Designing a minibinder for nitrogen regulatory protein P-II 1

The target is nitrogen regulatory protein P-II 1 from Eubacteriales: MKKIEAIVRPEQIEILKDALLKAKINGITINQVFGCGNQYGWTEYHRGTEIIMNTLPKVEFKIVVPDDRLEEIISIIVQNSQTGEVGDGKIFVTEVIDCIRIRSGERGNAAL

The starting design is a 78-residue minibinder: SRPGETEEEREARIARQNLRSMRAIFKFFGNGSAQEIAILKVIYERFKDSPLLSEEDKELLRELLRNAKVGPGTVTID

Computed backbone of the complex, before any changes:
């Protein structure tokens, strides 16, 4: 099993969510996050406190997939989130050694 | 930065990117984070009277501030 963490533009939330559901992906977690990079920012003062405006809102999609679906799902994410511009985000892939469905005790791919 | 872009023009461009991103977040989650709302307030004070934001972007900014609320930043679809 692989965990996919995709950091994407918020404008793509609905399109990507719908594409993943159409692909029968179960268990999609969507988080509000901030991207911070070597990108565009400035410094402001608000109530006498320095504020560094160097972040942009992003969204993290977190899913776990069987190994044999990894490349299919990466392709879906890229096709539904890519603009070609700086700030399109990144996909991180990590190994998942096991998944246990709490309700049933099912393990591995059967628990997805 | 882009060729020929002033510092103020760059800041306005980044502000527009924030507004569009926050519109999508507020639409999907029904809320934002405390930090997003703080950023909106800074953008409002900086650009509410600026010619560098279009009237459409200024209206978006006002709408986002009017509807801003802090809420959970996670959705799980099972």

The site has three parts. The binder's first helix lies across target Trp42, Pro57, Pro10 and Ile30. Its second helix meets target Phe34, Met53, Glu44 and His46, and a short strand near its end pairs with the target backbone from Gly27 to Gln32.

All structures and binding changes here are computed, not measured in the lab. Each mutant is made from and compared with the reference, the best design so far.

1. Gln35Arg, Ile77Leu and Asp78Glu are predicted to leave binding about the same. Binder Arg35 stays against target Phe34 and adds hydrogen bonds to Thr55 and the Ile52 backbone. Binder position 77, however, loses its backbone pairing and its contact with target Lys17. Gains and losses may cancel, and the starting design remains the reference.

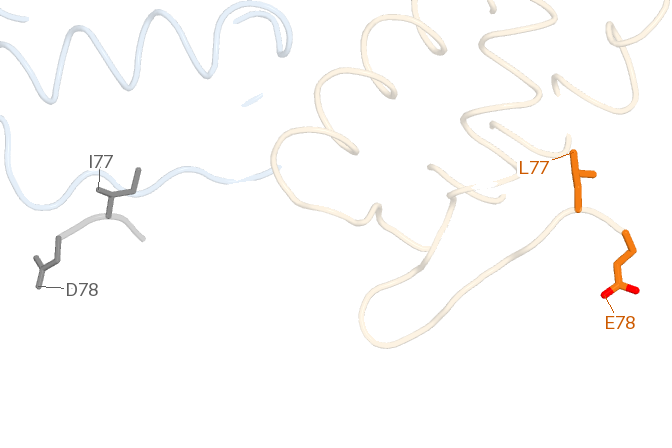
Ile77Leu and Asp78Glu, with the old binder laid onto the new pose: old side chains are gray, new ones orange, and target residues blue, though none is close enough to draw here. Dashes in these pictures mark polar contacts in a single prediction; only those that persist from model to model count as bonds in the text.

2. Phe29Met, Val42Glu and Ile43Leu weaken predicted binding. Binder Met29 keeps the old ring's partners, and Leu43 gains packing against target Trp42 and Met53. The likelier problem is binder Glu42, which loses target His46 and brings a negative charge close to target Glu44.

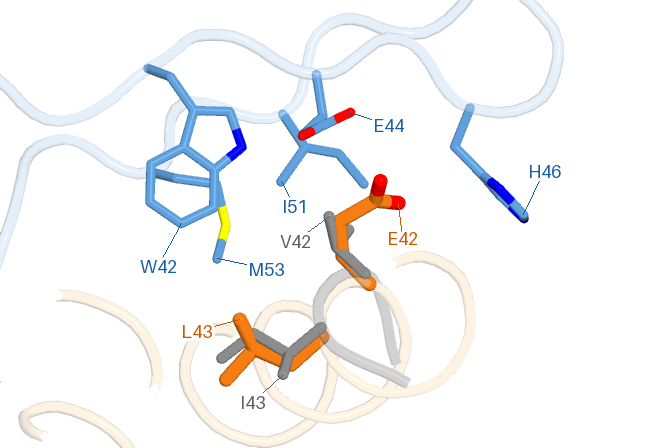
Val42Glu and Ile43Leu with target Trp42, Glu44, His46 and Met53.

3. The Arg20Ala, Phe29Tyr, Val75Thr mutant is predicted to perform worse than the reference. Binder Tyr29 trades packing against target Ile30 for a hydrogen bond to its backbone, while Thr75 preserves the strand pairing. Both put hydroxyls near a greasy residue, which may be a poor fit.

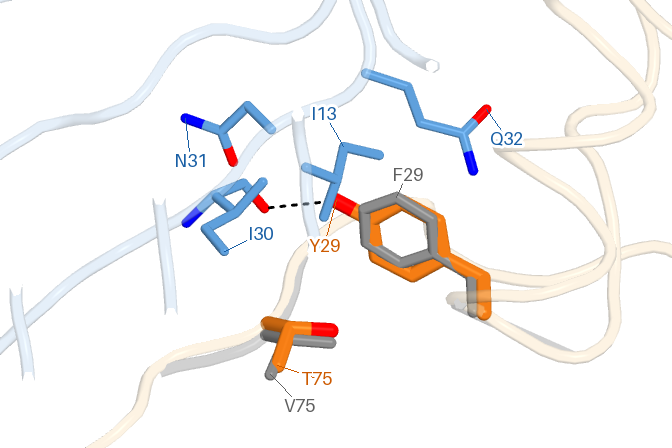
Phe29Tyr and Val75Thr with target Ile13, Ile30, Asn31 and Gln32.

4. With Ser21Asp, Arg46Ala and Pro72Ser, predicted engagement fades sharply, and the binder cannot be placed reliably. Ala46 cannot make the old salt bridge to target Glu44, and Asp21 puts a charge where serine rested against target Pro10 and Pro57. Either could be responsible.

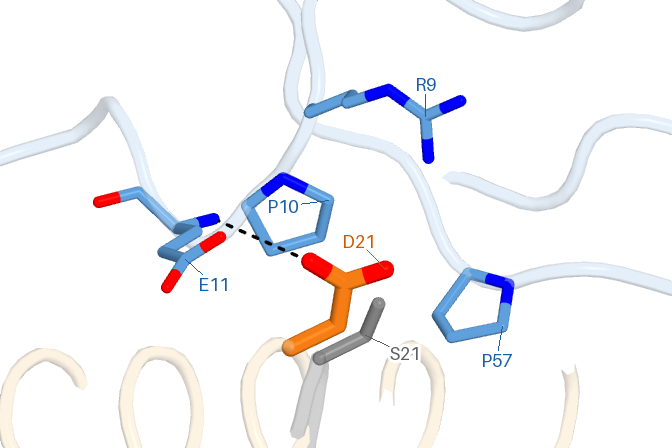
Ser21Asp with target Arg9, Pro10, Glu11 and Pro57.

5. Ser1Leu, Arg10Ser and Ile25His are predicted to make binding far worse, leaving no trustworthy pose. In the reference, binder Ile25 nestles against target Pro10, Gln32 and Pro57, a spot that may not suit a polar ring. The hydrogen bond from binder Arg10 to target Gly41 is probably lost too.

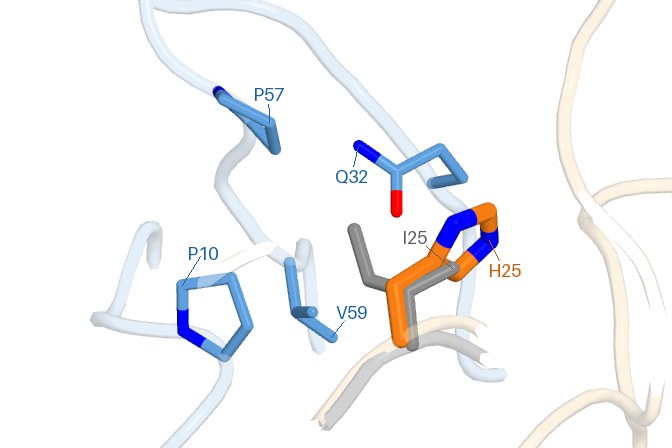
Ile25His with target Pro10, Gln32, Pro57 and Val59.

6. Gln17Glu, Ala38Leu and Ile43Leu strengthen predicted binding, and all three carry forward. On the second helix, Leu38 reaches target Ile51 where alanine had no steady partner. Leu43 settles against target Trp42 and Met53, where isoleucine only grazed Met53. Broader hydrophobic cover plausibly explains the gain, though Ile43Leu did not rescue mutant 2.

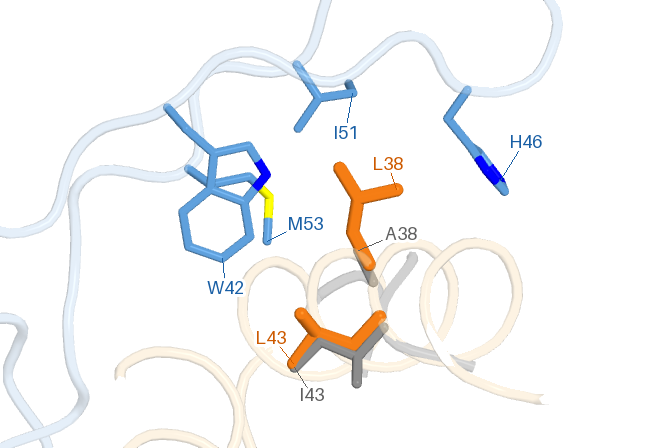
Ile43Leu and Ala38Leu with target Trp42, His46, Ile51 and Met53.

7. The Glu11Met, Ser21Arg, Asn31Leu mutant is expected to perform worse than the reference. Binder Arg21 adds contacts but sits near the like charge of target Arg9, and Leu31 gives up a hydrogen bond to target Gln32. Both could hurt. Binder Met11 keeps the contact with target Trp42.

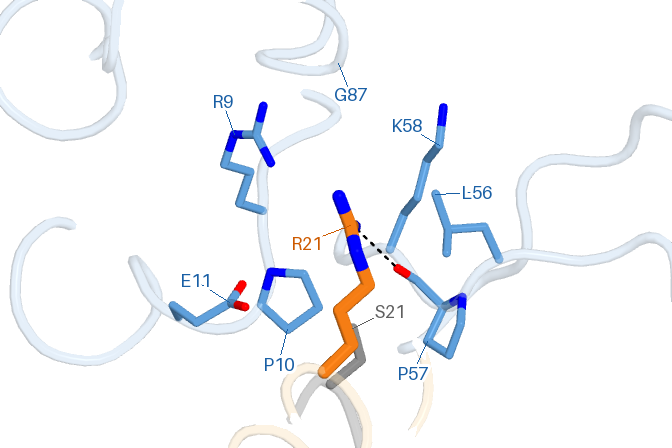
Ser21Arg with target Arg9, Pro10, Leu56 and Pro57.

8. With Glu17Gln, Asn18Phe and Ile25Ala, modelled engagement fades. Binder Gln17 and Phe18 gain packing around target Leu56 and Pro57, but Ala25 hardly reaches target Pro10 and Gln32. Losing isoleucine's bulk probably outweighs the additions.

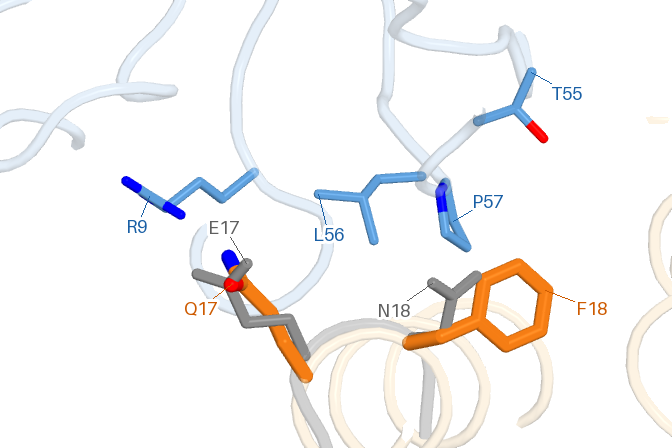
Asn18Phe and Glu17Gln with target Arg9, Thr55, Leu56 and Pro57.

9. Arg20Lys, Ser33Leu and Ala34Pro are predicted to make binding better, giving a new reference. Binder Lys20 forms a salt bridge with target Glu11, which arginine only brushed. In the loop between the helices, Leu33 packs against target Gln32 and Phe34, largely beyond serine's reach. Binder Pro34 has no steady target contact but might stiffen the start of the second helix.

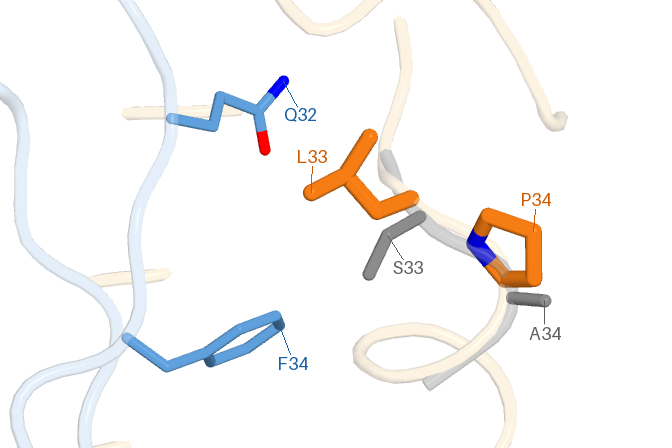
Ser33Leu and Ala34Pro with target Gln32 and Phe34.

10. Leu38Phe, Lys41Glu and Leu43Asp greatly weaken predicted binding, and no dependable pose emerges. Binder Glu41 removes a positive charge near target Arg47, which looks helpful. Asp43 is the chief suspect, since it replaces hydrophobic packing against target Trp42 and Met53 with a charge that is costly to bury.

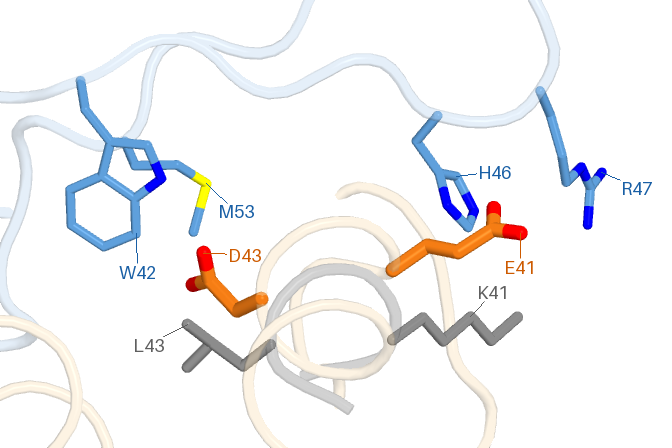
Leu43Asp and Lys41Glu, laid onto the earlier design's pose, with target Trp42, His46, Arg47 and Met53.

11. The Lys20Leu, Leu33Arg, Val75Thr mutant is predicted to perform worse than the reference. Binder Arg33 and Thr75 keep their predecessors' contacts, whereas Leu20 loses the salt bridge and packing with target Glu11. That is a plausible cause, although Val75Thr, shared with mutant 3, may contribute.

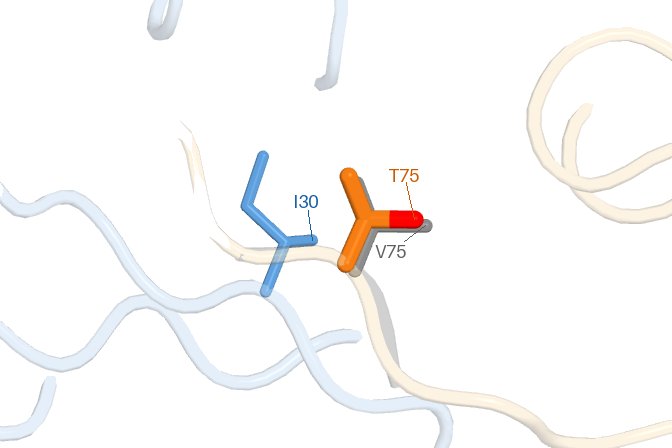
Val75Thr with target Ile30.

12. With Glu11Lys, Glu17Ala and Glu36Ala, predicted engagement intensifies, and this becomes the reference. The three positions keep their respective target partners, Trp42, Leu56 and Phe34. Elsewhere, binder Phe29 gains target Val59, and binder Asn31 hydrogen bonds to target Gln32. Clearing acids away from hydrophobic surfaces may allow a closer fit.

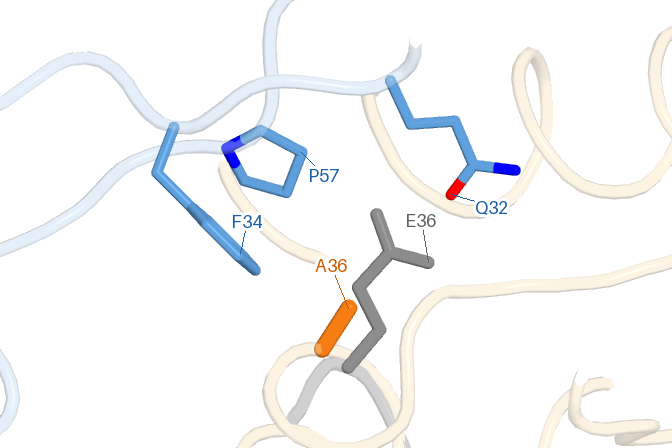
Glu36Ala with target Gln32, Phe34 and Pro57.

13. Asn18Ala, Ile25Val and Ile77Thr are predicted to make binding worse. Each shortens a binder side chain: Ala18 loosens from target Leu56, Val25 loses target Pro57, and Thr77 exchanges target Lys17 and Gly27 for more contact with Ile28. The cost may be spread across all three.

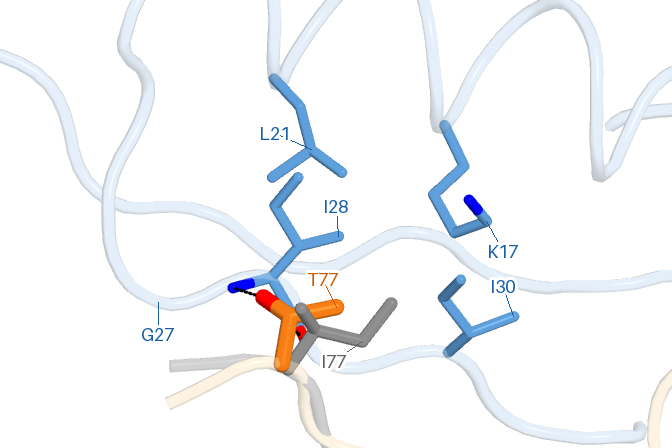
Ile77Thr with target Lys17, Leu21, Gly27, Ile28 and Ile30.

14. Ile25Glu, Ala36Tyr and Val42Phe greatly weaken predicted binding. The new rings find extra partners, but binder Glu25 brings a charge against target Pro10 and Val59. Although it hydrogen bonds to target Gln32, binder Asn31 and Leu33 each lose a bond to that residue. Charge burial and a disturbed loop are plausible causes.

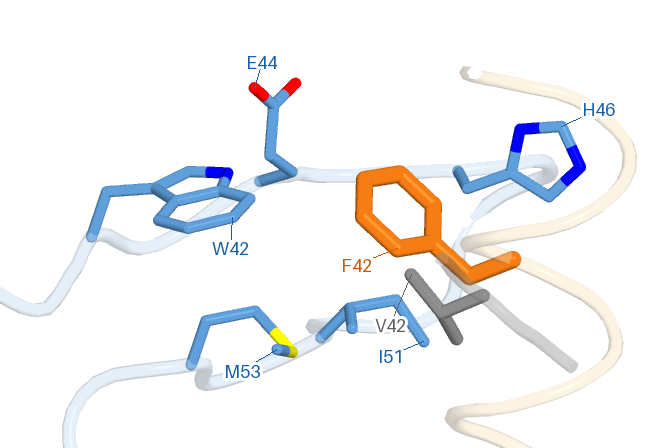
Val42Phe with target Trp42, Glu44, His46, Ile51 and Met53.

15. The Ile14Val, Asn18Leu, Glu45Ser mutant is predicted to perform on par with the reference and is not kept. Binder Val14 still touches target Trp42, Leu18 shifts from target Leu56 to Pro57, and Ser45 drops the hydrogen bond to target His46. New bonds elsewhere, to target Glu11 and Thr55, may compensate.

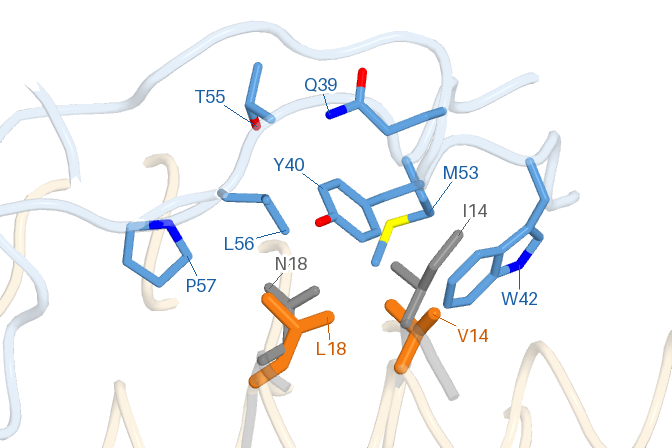
Asn18Leu and Ile14Val with target Tyr40, Trp42, Leu56 and Pro57.

16. With Arg10Ala, Glu45Gln and Gly73Phe, modelled engagement fades sharply. Binder Arg10 only skimmed the target, and Gln45 and Phe73 retain the bonds to target His46 and Gln32. Binder Phe29 loses target Val59, and binder Asn31 a backbone bond, but these changes hardly explain so large a drop. Glycine's flexibility may matter just before the strand.

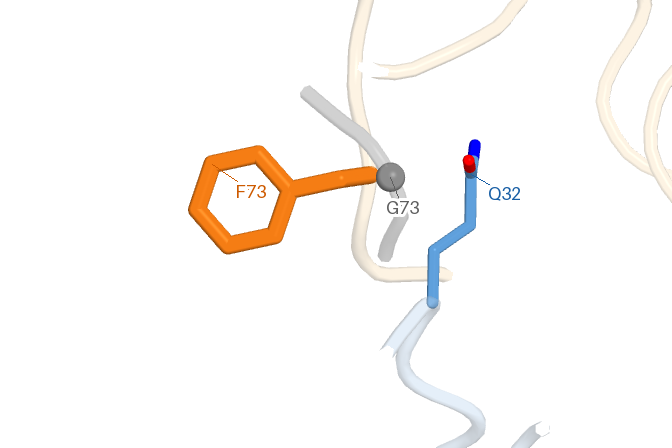
Gly73Phe with target Gln32.

17. Lys20Glu, Gly32Ala and Ala36Phe are predicted to make binding far worse, with no reliable placement. Binder Glu20 would face the like charge of target Glu11, Ala32 could strain the loop, and Phe36 could crowd target Phe34. These possibilities cannot be separated.

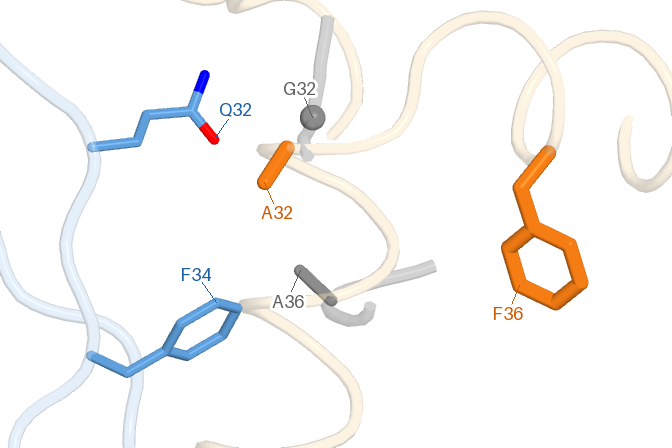
Ala36Phe and Gly32Ala, laid onto the earlier design's pose, with target Gln32 and Phe34.

18. Gln35Ile, Gly73His and Ile77Met weaken predicted binding. All three keep their contacts, and His73 and Met77 add packing against target Gln32 and Ile30. However, binder Ile25 loses target Pro57 and binder Phe29 loses target Val59, suggesting that the first helix sits less snugly.

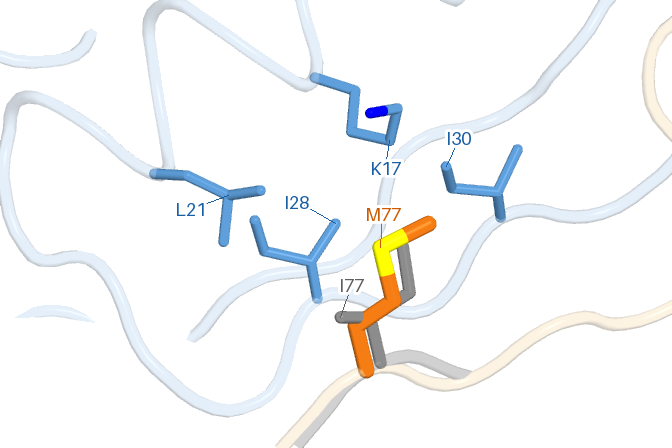
Ile77Met with target Lys17, Leu21, Ile28 and Ile30.

The best design is mutant 12, which also carries the mutations of mutants 6 and 9 and is predicted to bind far better than the start: SRPGETEEERKARIARANLKSMRAIFKFFGNGLPQAILILKVLYERFKDSPLLSEEDKELLRELLRNAKVGPGTVTID

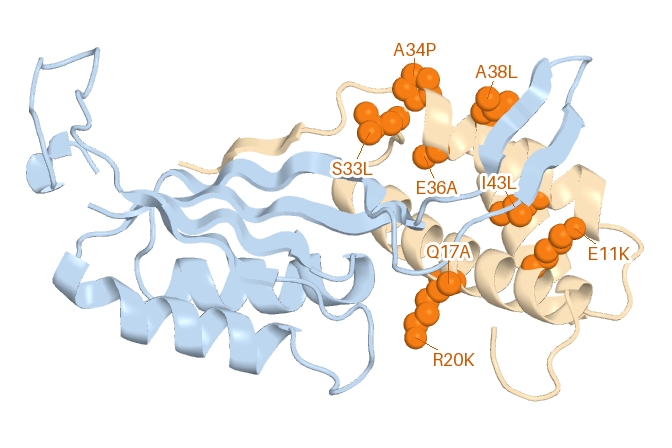
The final complex, with the target pale blue, the binder pale orange, and side chains that differ from the start as orange spheres.

What does this target want? Mutations always came in groups, so preferences at single positions are inferences. On the binder's first helix, the predictions favor Ile25 against target Pro10 and Pro57, with Phe28 and Phe29 over target Ile30. Every mutant that replaced Ile25 fared worse. They also favor a small, neutral residue at binder position 21 and lysine at 20, facing target Glu11.

Along the binder's loop and second helix, the predictions favor aliphatic side chains: Leu33 and a small Ala36 against target Phe34, and Leu38, Val42 and Leu43 across the target patch of Trp42, His46, Ile51 and Met53. Polar links come from binder Asn31 to target Gln32, binder Arg46 to target Glu44, and the backbone pairing of binder Gly73, Val75 and Ile77.

The predictions argue against acids at binder positions 20, 21, 25, 42 and 43, arginine at 21, threonine at 75, and rings at 36 or 73. They favor extra hydrophobic cover that leaves the existing packing and hydrogen bonds intact.